# Editing a nanobody against an SHSP domain-containing protein

The target was an SHSP domain-containing protein from Acidobacteriota.

Target sequence: MEQKKGTPASEAAASVERVTEPKATIKIEGQEFELDAALAQEDKTLKVVLQPHFASVENANITREVKEGKLTVTIVKRAQHKGAR

Starting nanobody, numbered sequentially: QVQLVESGGGLVQAGGSLRLSCAASGRTFDINRIGWFRQAPGKEREIVGAIILDIDLKYYADSVRGRVTISRDYAQNTVYLQMNSLKPEDTAVYYCAAGRDSRGPFMQDSDSYLYWGQGTQVTVSS

The predicted pose of the binder on its target:
Amino acid sequence: MEQKKGTPASEAAASVERVTEPKATIKIEGQEFELDAALAQEDKTLKVVLQPHFASVENANITREVKEGKLTVTIVKRAQHKGAR
Amino acid sequence: QVQLVESGGGLVQAGGSLRLSCAASGRTFDINRIGWFRQAPGKEREIVGAIILDIDLKYYADSVRGRVTISRDYAQNTVYLQMNSLKPEDTAVYYCAAGRDSRGPFMQDSDSYLYWGQGTQVTVSS
Repeated sequence: MEQKKGTPASEAAASVERVTEPKATIKIEGQEFELDAALAQEDKTLKVVLQPHFASVENANITREVKEGKLTVTIVKRAQHKGAR
Repeated sequence: QVQLVESGGGLVQAGGSLRLSCAASGRTFDINRIGWFRQAPGKEREIVGAIILDIDLKYYADSVRGRVTISRDYAQNTVYLQMNSLKPEDTAVYYCAAGRDSRGPFMQDSDSYLYWGQGTQVTVSS
């Protein structure tokens, strides 16, 4: 007897298409870089790789888009509204 | 303490390709950034592209993006600049430069590079 229950998608693999290109585009601090896609697919790995070179990555919003198999990662420093004096 | 030698320059027709080499020697163990710059007569030196070596993070200037590729040979301590679809405006002396800086992401800032090669001439005829 086999019964399978649908597992809720606890990992939302939401709008990210499959990555087939080996290089990803990284947009950070107003610049555009190329990085191996394997390093760019998860926030934890990407932050470890980039943190020694880009301090802003620690408090950044990270979004991903895949078009025609090419991953683009956009990293934007979170706005600090309250202390602008 | 670090010596950089460019090679691979020359005369090529528009639409052609060249591969430049930057061979590093000396005390290279703490070098973590290689940049390629170019300077045409009467113009300021400008970035072409750069690489942060430990993570293979690459930067390309907008004027060459899609036409150039940086790669390297770990065994020979050499970084390459492959240039395709060359245009007459790519005519310049090309320099490689090396830095230690693992911080400061502005690859175009020539002040972050400590060592410079002598340059190799690239001439693209129409």

All structures and binding effects described here were computed, not measured.

## I55T+L57Y

The I55T+L57Y mutant was predicted to bind far less strongly than the starting design, which remained the incumbent. In the binder's CDR2, Ile55 had rested on target Val49 and His53, and Leu57 on target Phe33, Leu35, Leu50 and Phe54. The mutant could not be placed reliably, but a small polar threonine and a bulky tyrosine plausibly suited this largely hydrophobic patch poorly.

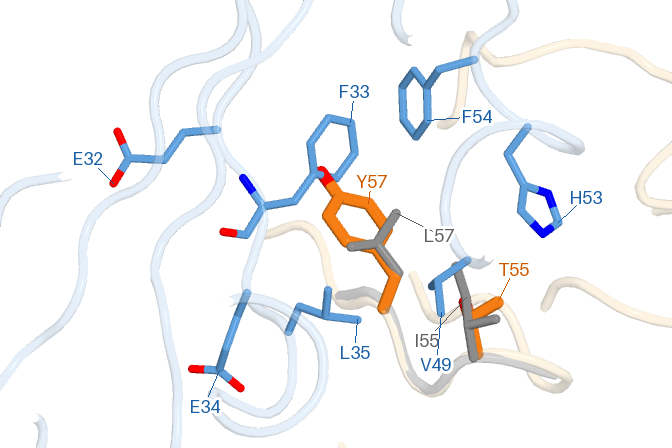
I55T+L57Y laid onto the earlier pose near target Phe33, Val49, His53 and Phe54, with old side chains gray, new ones orange and target residues blue. These views use one predicted model apiece and draw its polar contacts as dashes; only those that persist from model to model count as bonds in the text.

## I55L+Y59S

In predicted binding, I55L+Y59S greatly underperformed the incumbent and was discarded. No dependable pose emerged. Leucine kept position 55 hydrophobic but changed its branching, while serine removed the Tyr59 ring that had lain against target Phe33. Either could have been responsible.

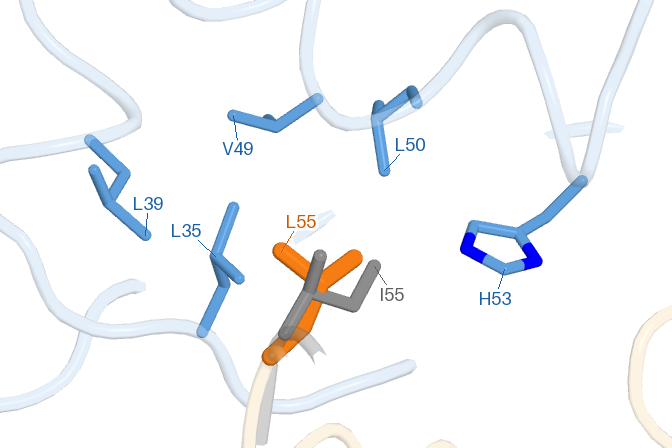
I55L beside target Leu35, Leu39, Val49, Leu50 and His53.

## Y59D+R103G

Of the incumbent and Y59D+R103G, the better predicted binder was the incumbent by far. The mutant's placement was uncertain. Aspartate put a charge where Tyr59 had covered target Phe33, probably a poor exchange. Arg103 in CDR3 had only grazed target Pro52 and His53, although glycine might have loosened that loop.

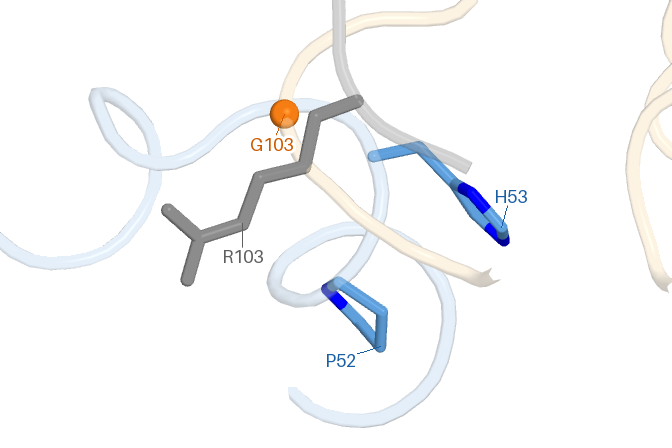
R103G beside target Pro52 and His53.

## P105H+F106S

With P105H+F106S, modelled association was disfavored relative to the incumbent. In CDR3, Pro105 had made a backbone hydrogen bond to target Gln31 and leaned on target Phe54, while Phe106 lay against the same glutamine. Neither replacement held a consistent contact, which probably explained the decline.

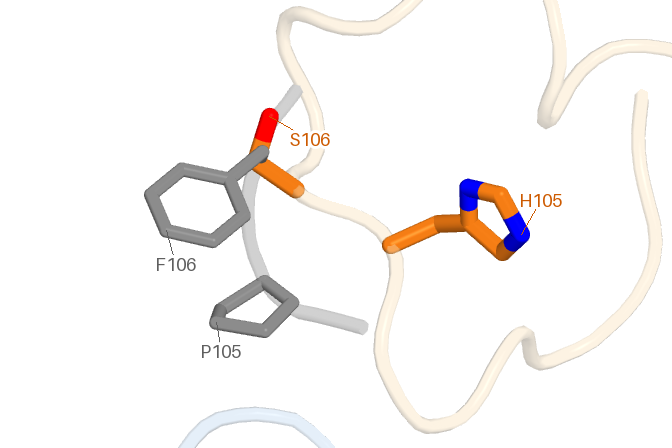
P105H+F106S, with the old binder laid onto the new pose.

## I55Q+L57Y

Under I55Q+L57Y, predicted binding was far worse, and no reliable complex was obtained. Glutamine offered an amide where Ile55 had met target Val49, and tyrosine again replaced the closely packed Leu57. The shared tyrosine could explain both this loss and that of I55T+L57Y, but so could polarity at position 55.

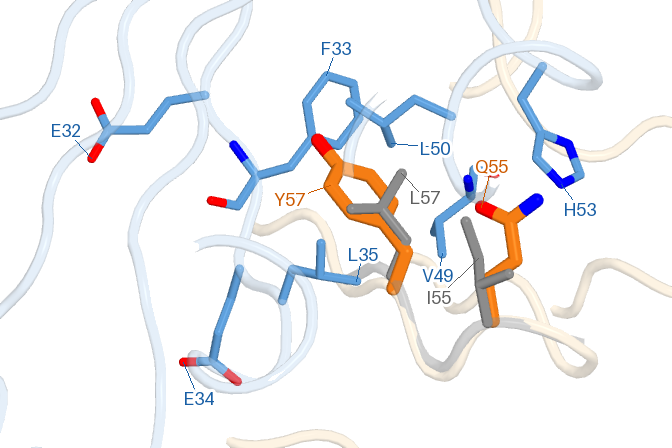
I55Q+L57Y laid onto the earlier pose near target Phe33, Leu35, Val49, Leu50 and His53.

## D56Q+R103N

Following D56Q+R103N, the binder was expected to bind about as tightly as the incumbent, which was retained. Glutamine removed the negative charge of Asp56 near target Asp36 and only brushed target Glu34 and Leu35. Asn103 lost the arginine's faint contacts. Unless their effects cancelled, neither edit mattered much.

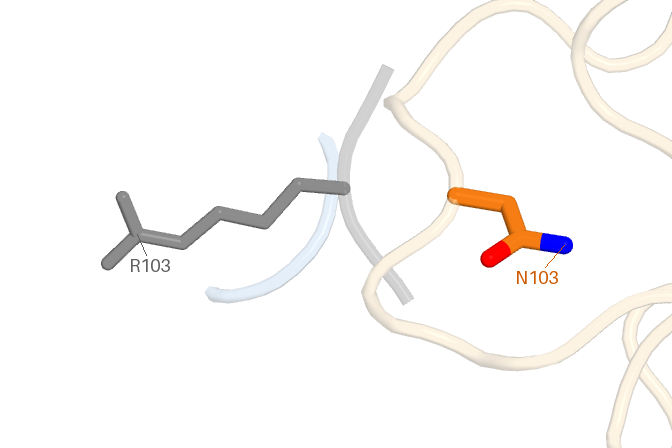
R103N, with the old binder laid onto the new pose.

## N32Q+L57V

The N32Q+L57V mutant appeared in the model to bind far less strongly than the incumbent, and its pose was unresolved. Asn32 in CDR1 had scarcely reached target His53, whereas Leu57 had been central to the hydrophobic patch. Valine may have been too short to fill that space, though its effect was not isolated.

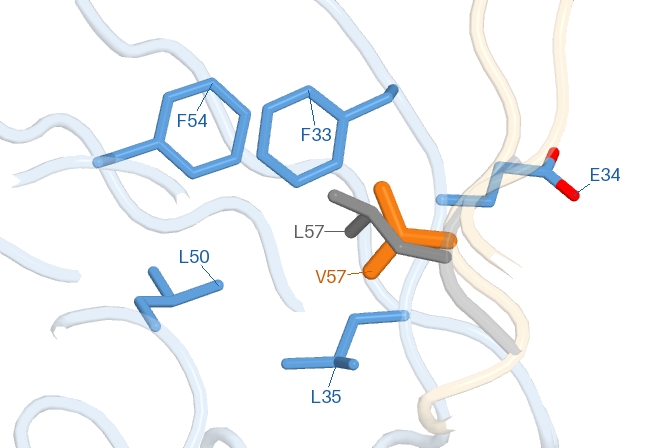
L57V among target Phe33, Glu34, Leu35, Leu50 and Phe54.

## L57F+R103K

Computed binding of L57F+R103K fell far short of the incumbent's, again without a trustworthy pose. Lysine preserved the charge at peripheral position 103, so suspicion fell on Phe57. Its rigid ring may not have fitted where leucine had nestled between target Phe33, Leu35, Leu50 and Phe54, suggesting that shape mattered as well as hydrophobicity.

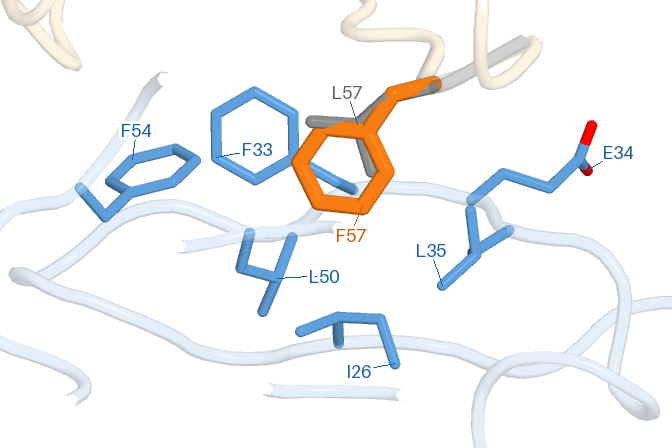
L57F among target Ile26, Phe33, Leu35, Leu50 and Phe54.

## Y59V+Q108T

Between the incumbent and Y59V+Q108T, the predictions strongly preferred the incumbent. The mutant could not be positioned with confidence. Valine, though nonpolar, probably lacked the reach and flat face with which Tyr59 had met target Phe33. Gln108 had touched target Gln31 only lightly, but its replacement may have contributed.

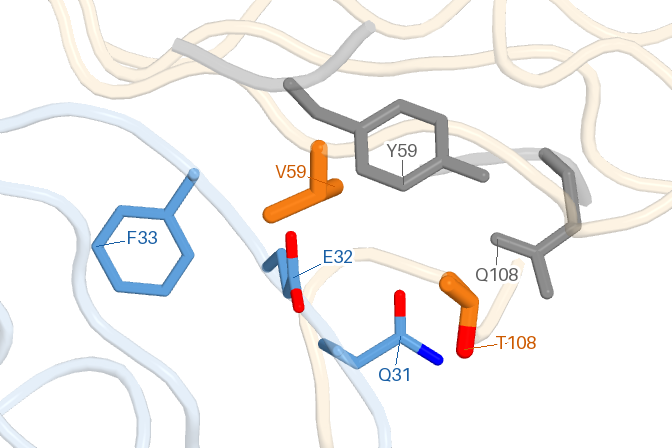
Y59V+Q108T beside target Gln31, Glu32 and Phe33.

## I55F+D56K

For the binder carrying I55F+D56K, predicted association was heavily disfavored relative to the incumbent. Phe55 still met target Val49 but lost target His53, and binder Leu57 lost target Phe54, suggesting that the larger ring disturbed neighbouring packing. Lys56 reversed the charge near target Asp36 but formed no salt bridge, merely skimming target Glu34 and Leu35.

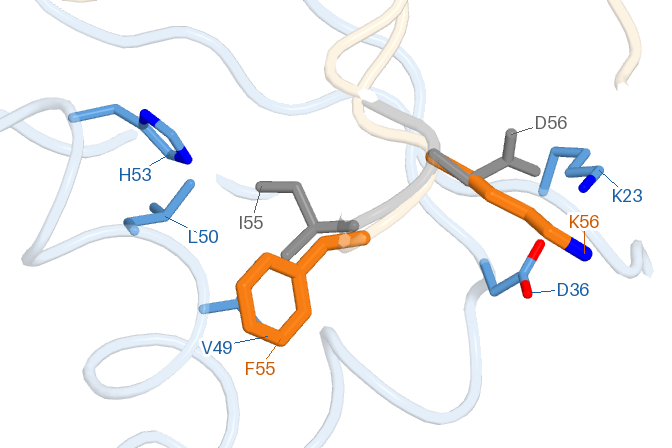
I55F+D56K near target Lys23, Asp36, Val49, Leu50 and His53.

## S102W+Q108R

Under S102W+Q108R, computed binding was worse. Trp102 made a backbone hydrogen bond to target His53, which serine had hardly touched, and Arg108 remained as marginal to target Gln31 as the glutamine it replaced. These contacts did not explain the decline.

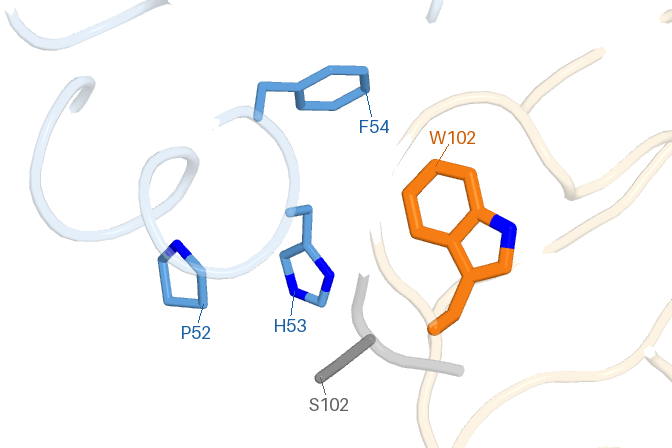
S102W beside target Pro52, His53 and Phe54.

## I55D+K58R

Following I55D+K58R, the binder was expected to bind far less tightly. Asp55 stayed against target Val49 but lost target His53, while binder Leu57 traded target Phe54 for that histidine. Like the lysine before it, Arg58 sat near the positive target Lys23 and formed a main-chain hydrogen bond with target Glu34, against which it now also packed. A carboxylate on the hydrophobic patch was the likelier liability.

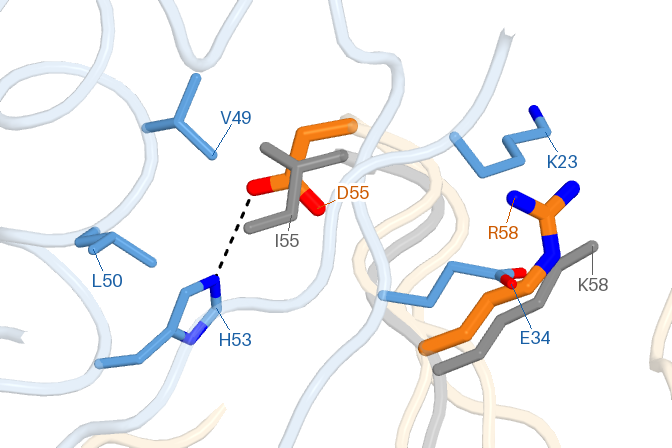
I55D+K58R near target Lys23, Glu34, Val49, Leu50 and His53.

## I52L+M107L

The I52L+M107L mutant was predicted to bind more strongly than the incumbent and replaced it. Its partners were unchanged: Leu52 in CDR2 lay against target His53, and Leu107 in CDR3 against target Phe33. Leucine may have fitted one or both surfaces more snugly, but the contacts alone did not account for the gain.

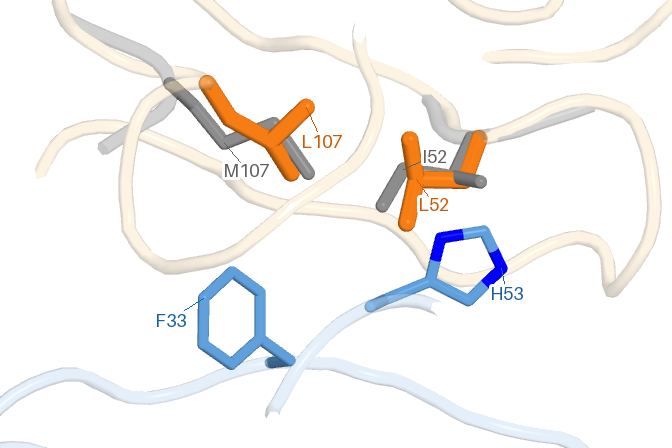
I52L+M107L beside target Phe33 and His53.

## L52R+Q108P

In modelled binding, L52R+Q108P greatly underperformed the new incumbent. Arg52 exchanged leucine's packing for hydrogen bonds to target His53 and the backbone of target Val49. Pro108 lost the hydrogen bond that Gln108 now made to target Gln31.

The pose shifted, adding contacts that included a salt bridge from binder Lys58 to target Glu34. However, binder Asp54 lost its hydrogen bond to target His53, and binder Leu57 left target Phe54. The new polar contacts apparently could not compensate for the disrupted fit.

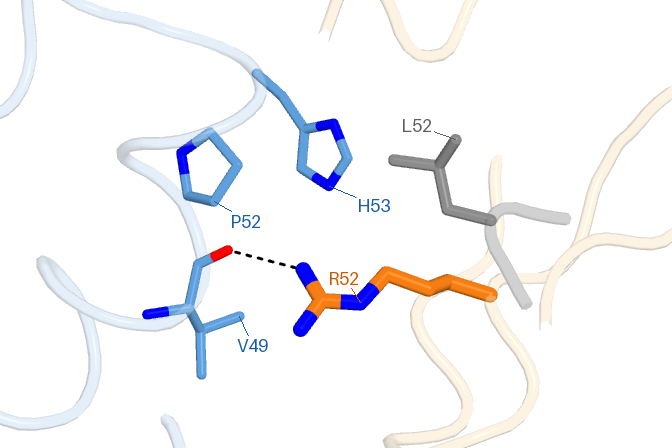
L52R beside target Val49, Pro52 and His53.

## D56G+P105M

Of the incumbent and D56G+P105M, neither was the clearly better predicted binder, so the edits were dropped. Position 56 stayed at the fringe of target Glu34. In this incumbent Pro105 only grazed target Gln31 and Phe54, so methionine's lack of a lasting contact probably cost little.

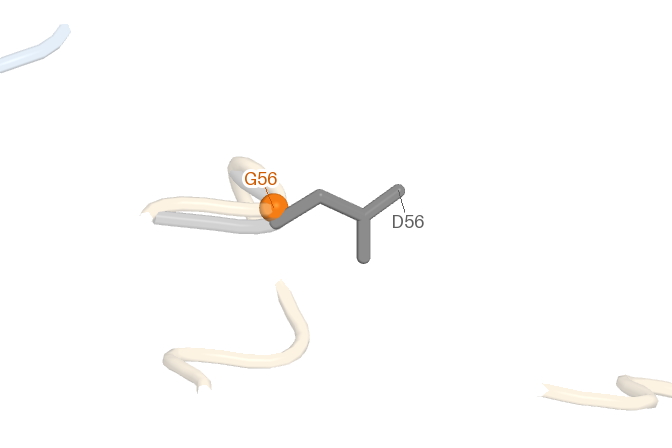
D56G in close-up.

## L52H+Y59W

With L52H+Y59W, computed association was strongly disfavored relative to the incumbent. His52 still met target His53, and Trp59 still met target Phe33, but binder Leu107 lost its hold on that phenylalanine. The larger indole may have displaced it, or histidine may have packed less well than leucine. A new salt bridge from binder Lys58 to target Glu34 did not rescue the mutant.

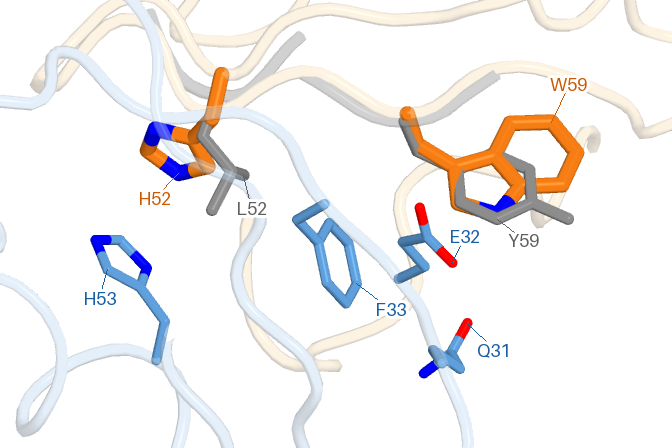
L52H+Y59W near target Gln31, Glu32, Phe33 and His53.

## R103P+L107M

Under R103P+L107M, predicted binding was essentially unaffected, and the incumbent stood. Pro103, like arginine, only skirted target Pro52 and His53, and the restored Met107 still lay against target Phe33. This hinted that Leu52 had supplied the earlier gain, although the proline could have masked a cost of the reversion.

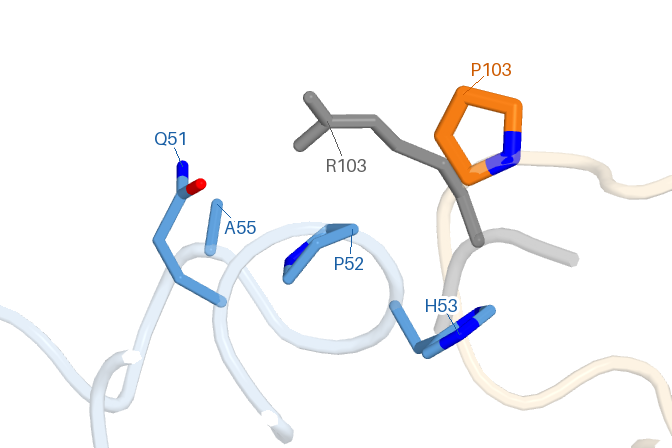
R103P beside target Gln51, Pro52, His53 and Ala55.

## K58Y+P105S

Following K58Y+P105S, the binder was expected to bind more tightly, and it became the incumbent. Tyr58 kept the main-chain hydrogen bond with target Glu34, added packing against it and removed a positive charge near target Lys23. Ser105 replaced proline's faint contacts with a hydrogen bond to target Glu29 and a backbone hydrogen bond to target Gln31. Either edit could have helped.

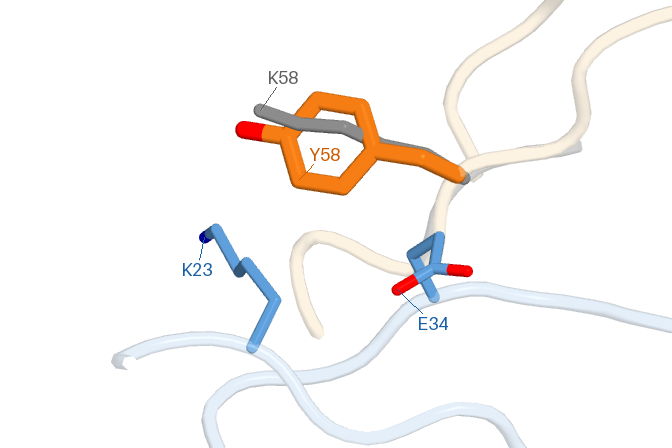
K58Y beside target Lys23 and Glu34.

## D56S+Y58K

The D56S+Y58K mutant seemed in the model to bind about as strongly as the incumbent and was not kept. Ser56, like aspartate, only brushed target Glu34 and Leu35. Lys58 retained the main-chain bond with target Glu34, but gave up the ring's packing and returned a charge near target Lys23. That tolerance pointed to Ser105 as the source of the preceding gain, unless Ser56 had offset a loss.

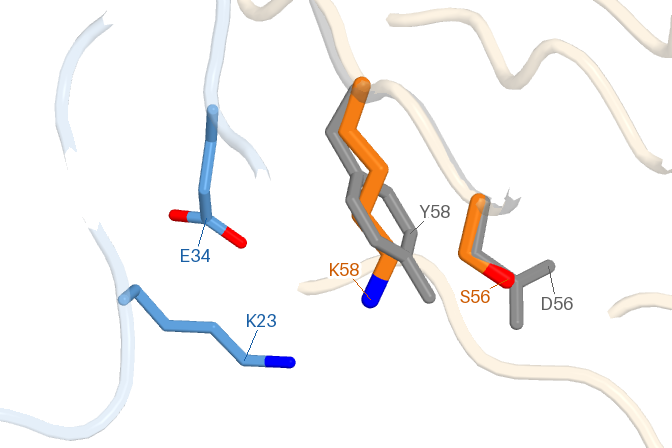
D56S+Y58K beside target Lys23 and Glu34.

## The final design: I52L+K58Y+P105S+M107L

The best design carried these four edits. Its interface was modelled with confidence, and it was predicted to bind far better than the starting nanobody.

Final sequence: QVQLVESGGGLVQAGGSLRLSCAASGRTFDINRIGWFRQAPGKEREIVGAILLDIDLYYYADSVRGRVTISRDYAQNTVYLQMNSLKPEDTAVYYCAAGRDSRGSFLQDSDSYLYWGQGTQVTVSS

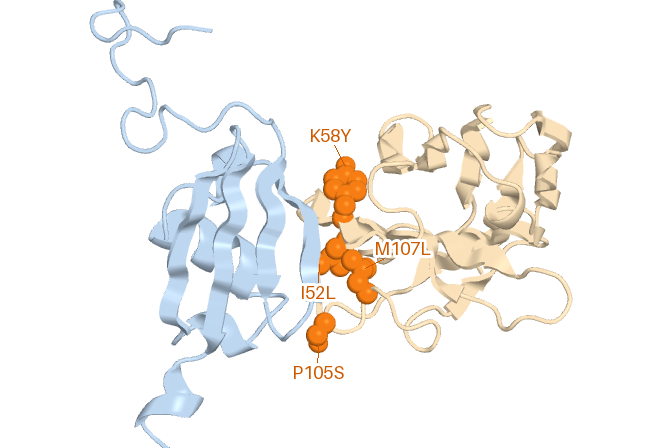
The final complex, with the target pale blue, the binder pale orange and the side chains of I52L+K58Y+P105S+M107L as orange spheres.

## What the target wanted from a binder

The predictions favored a closely fitted hydrophobic face in CDR2: Leu57 against target Phe33, Leu35 and Phe54, Ile55 against target Val49 and His53, and Leu52 against that same histidine. Target Phe33 was best covered by binder Tyr59 together with leucine or methionine at 107.

Around this core they favored hydrogen bonds, from a small polar Ser105 to target Glu29 and Gln31, from Gln108 to target Gln31, and from the CDR3 backbone to target His53. Binder position 58 paired with target Glu34 through its main chain and accepted tyrosine or lysine, while positions 56 and 103 tolerated varied side chains.

Because edits came in pairs, individual liabilities remained inferences. Still, every mutant that altered binder Ile55, Leu57 or Tyr59 was predicted to bind far worse, so the predictions argued against changing size, shape or polarity there. They also disfavored mutants with arginine or histidine at 52 or a replacement for Gln108, and did not reward extra polar contacts gained at the expense of core packing.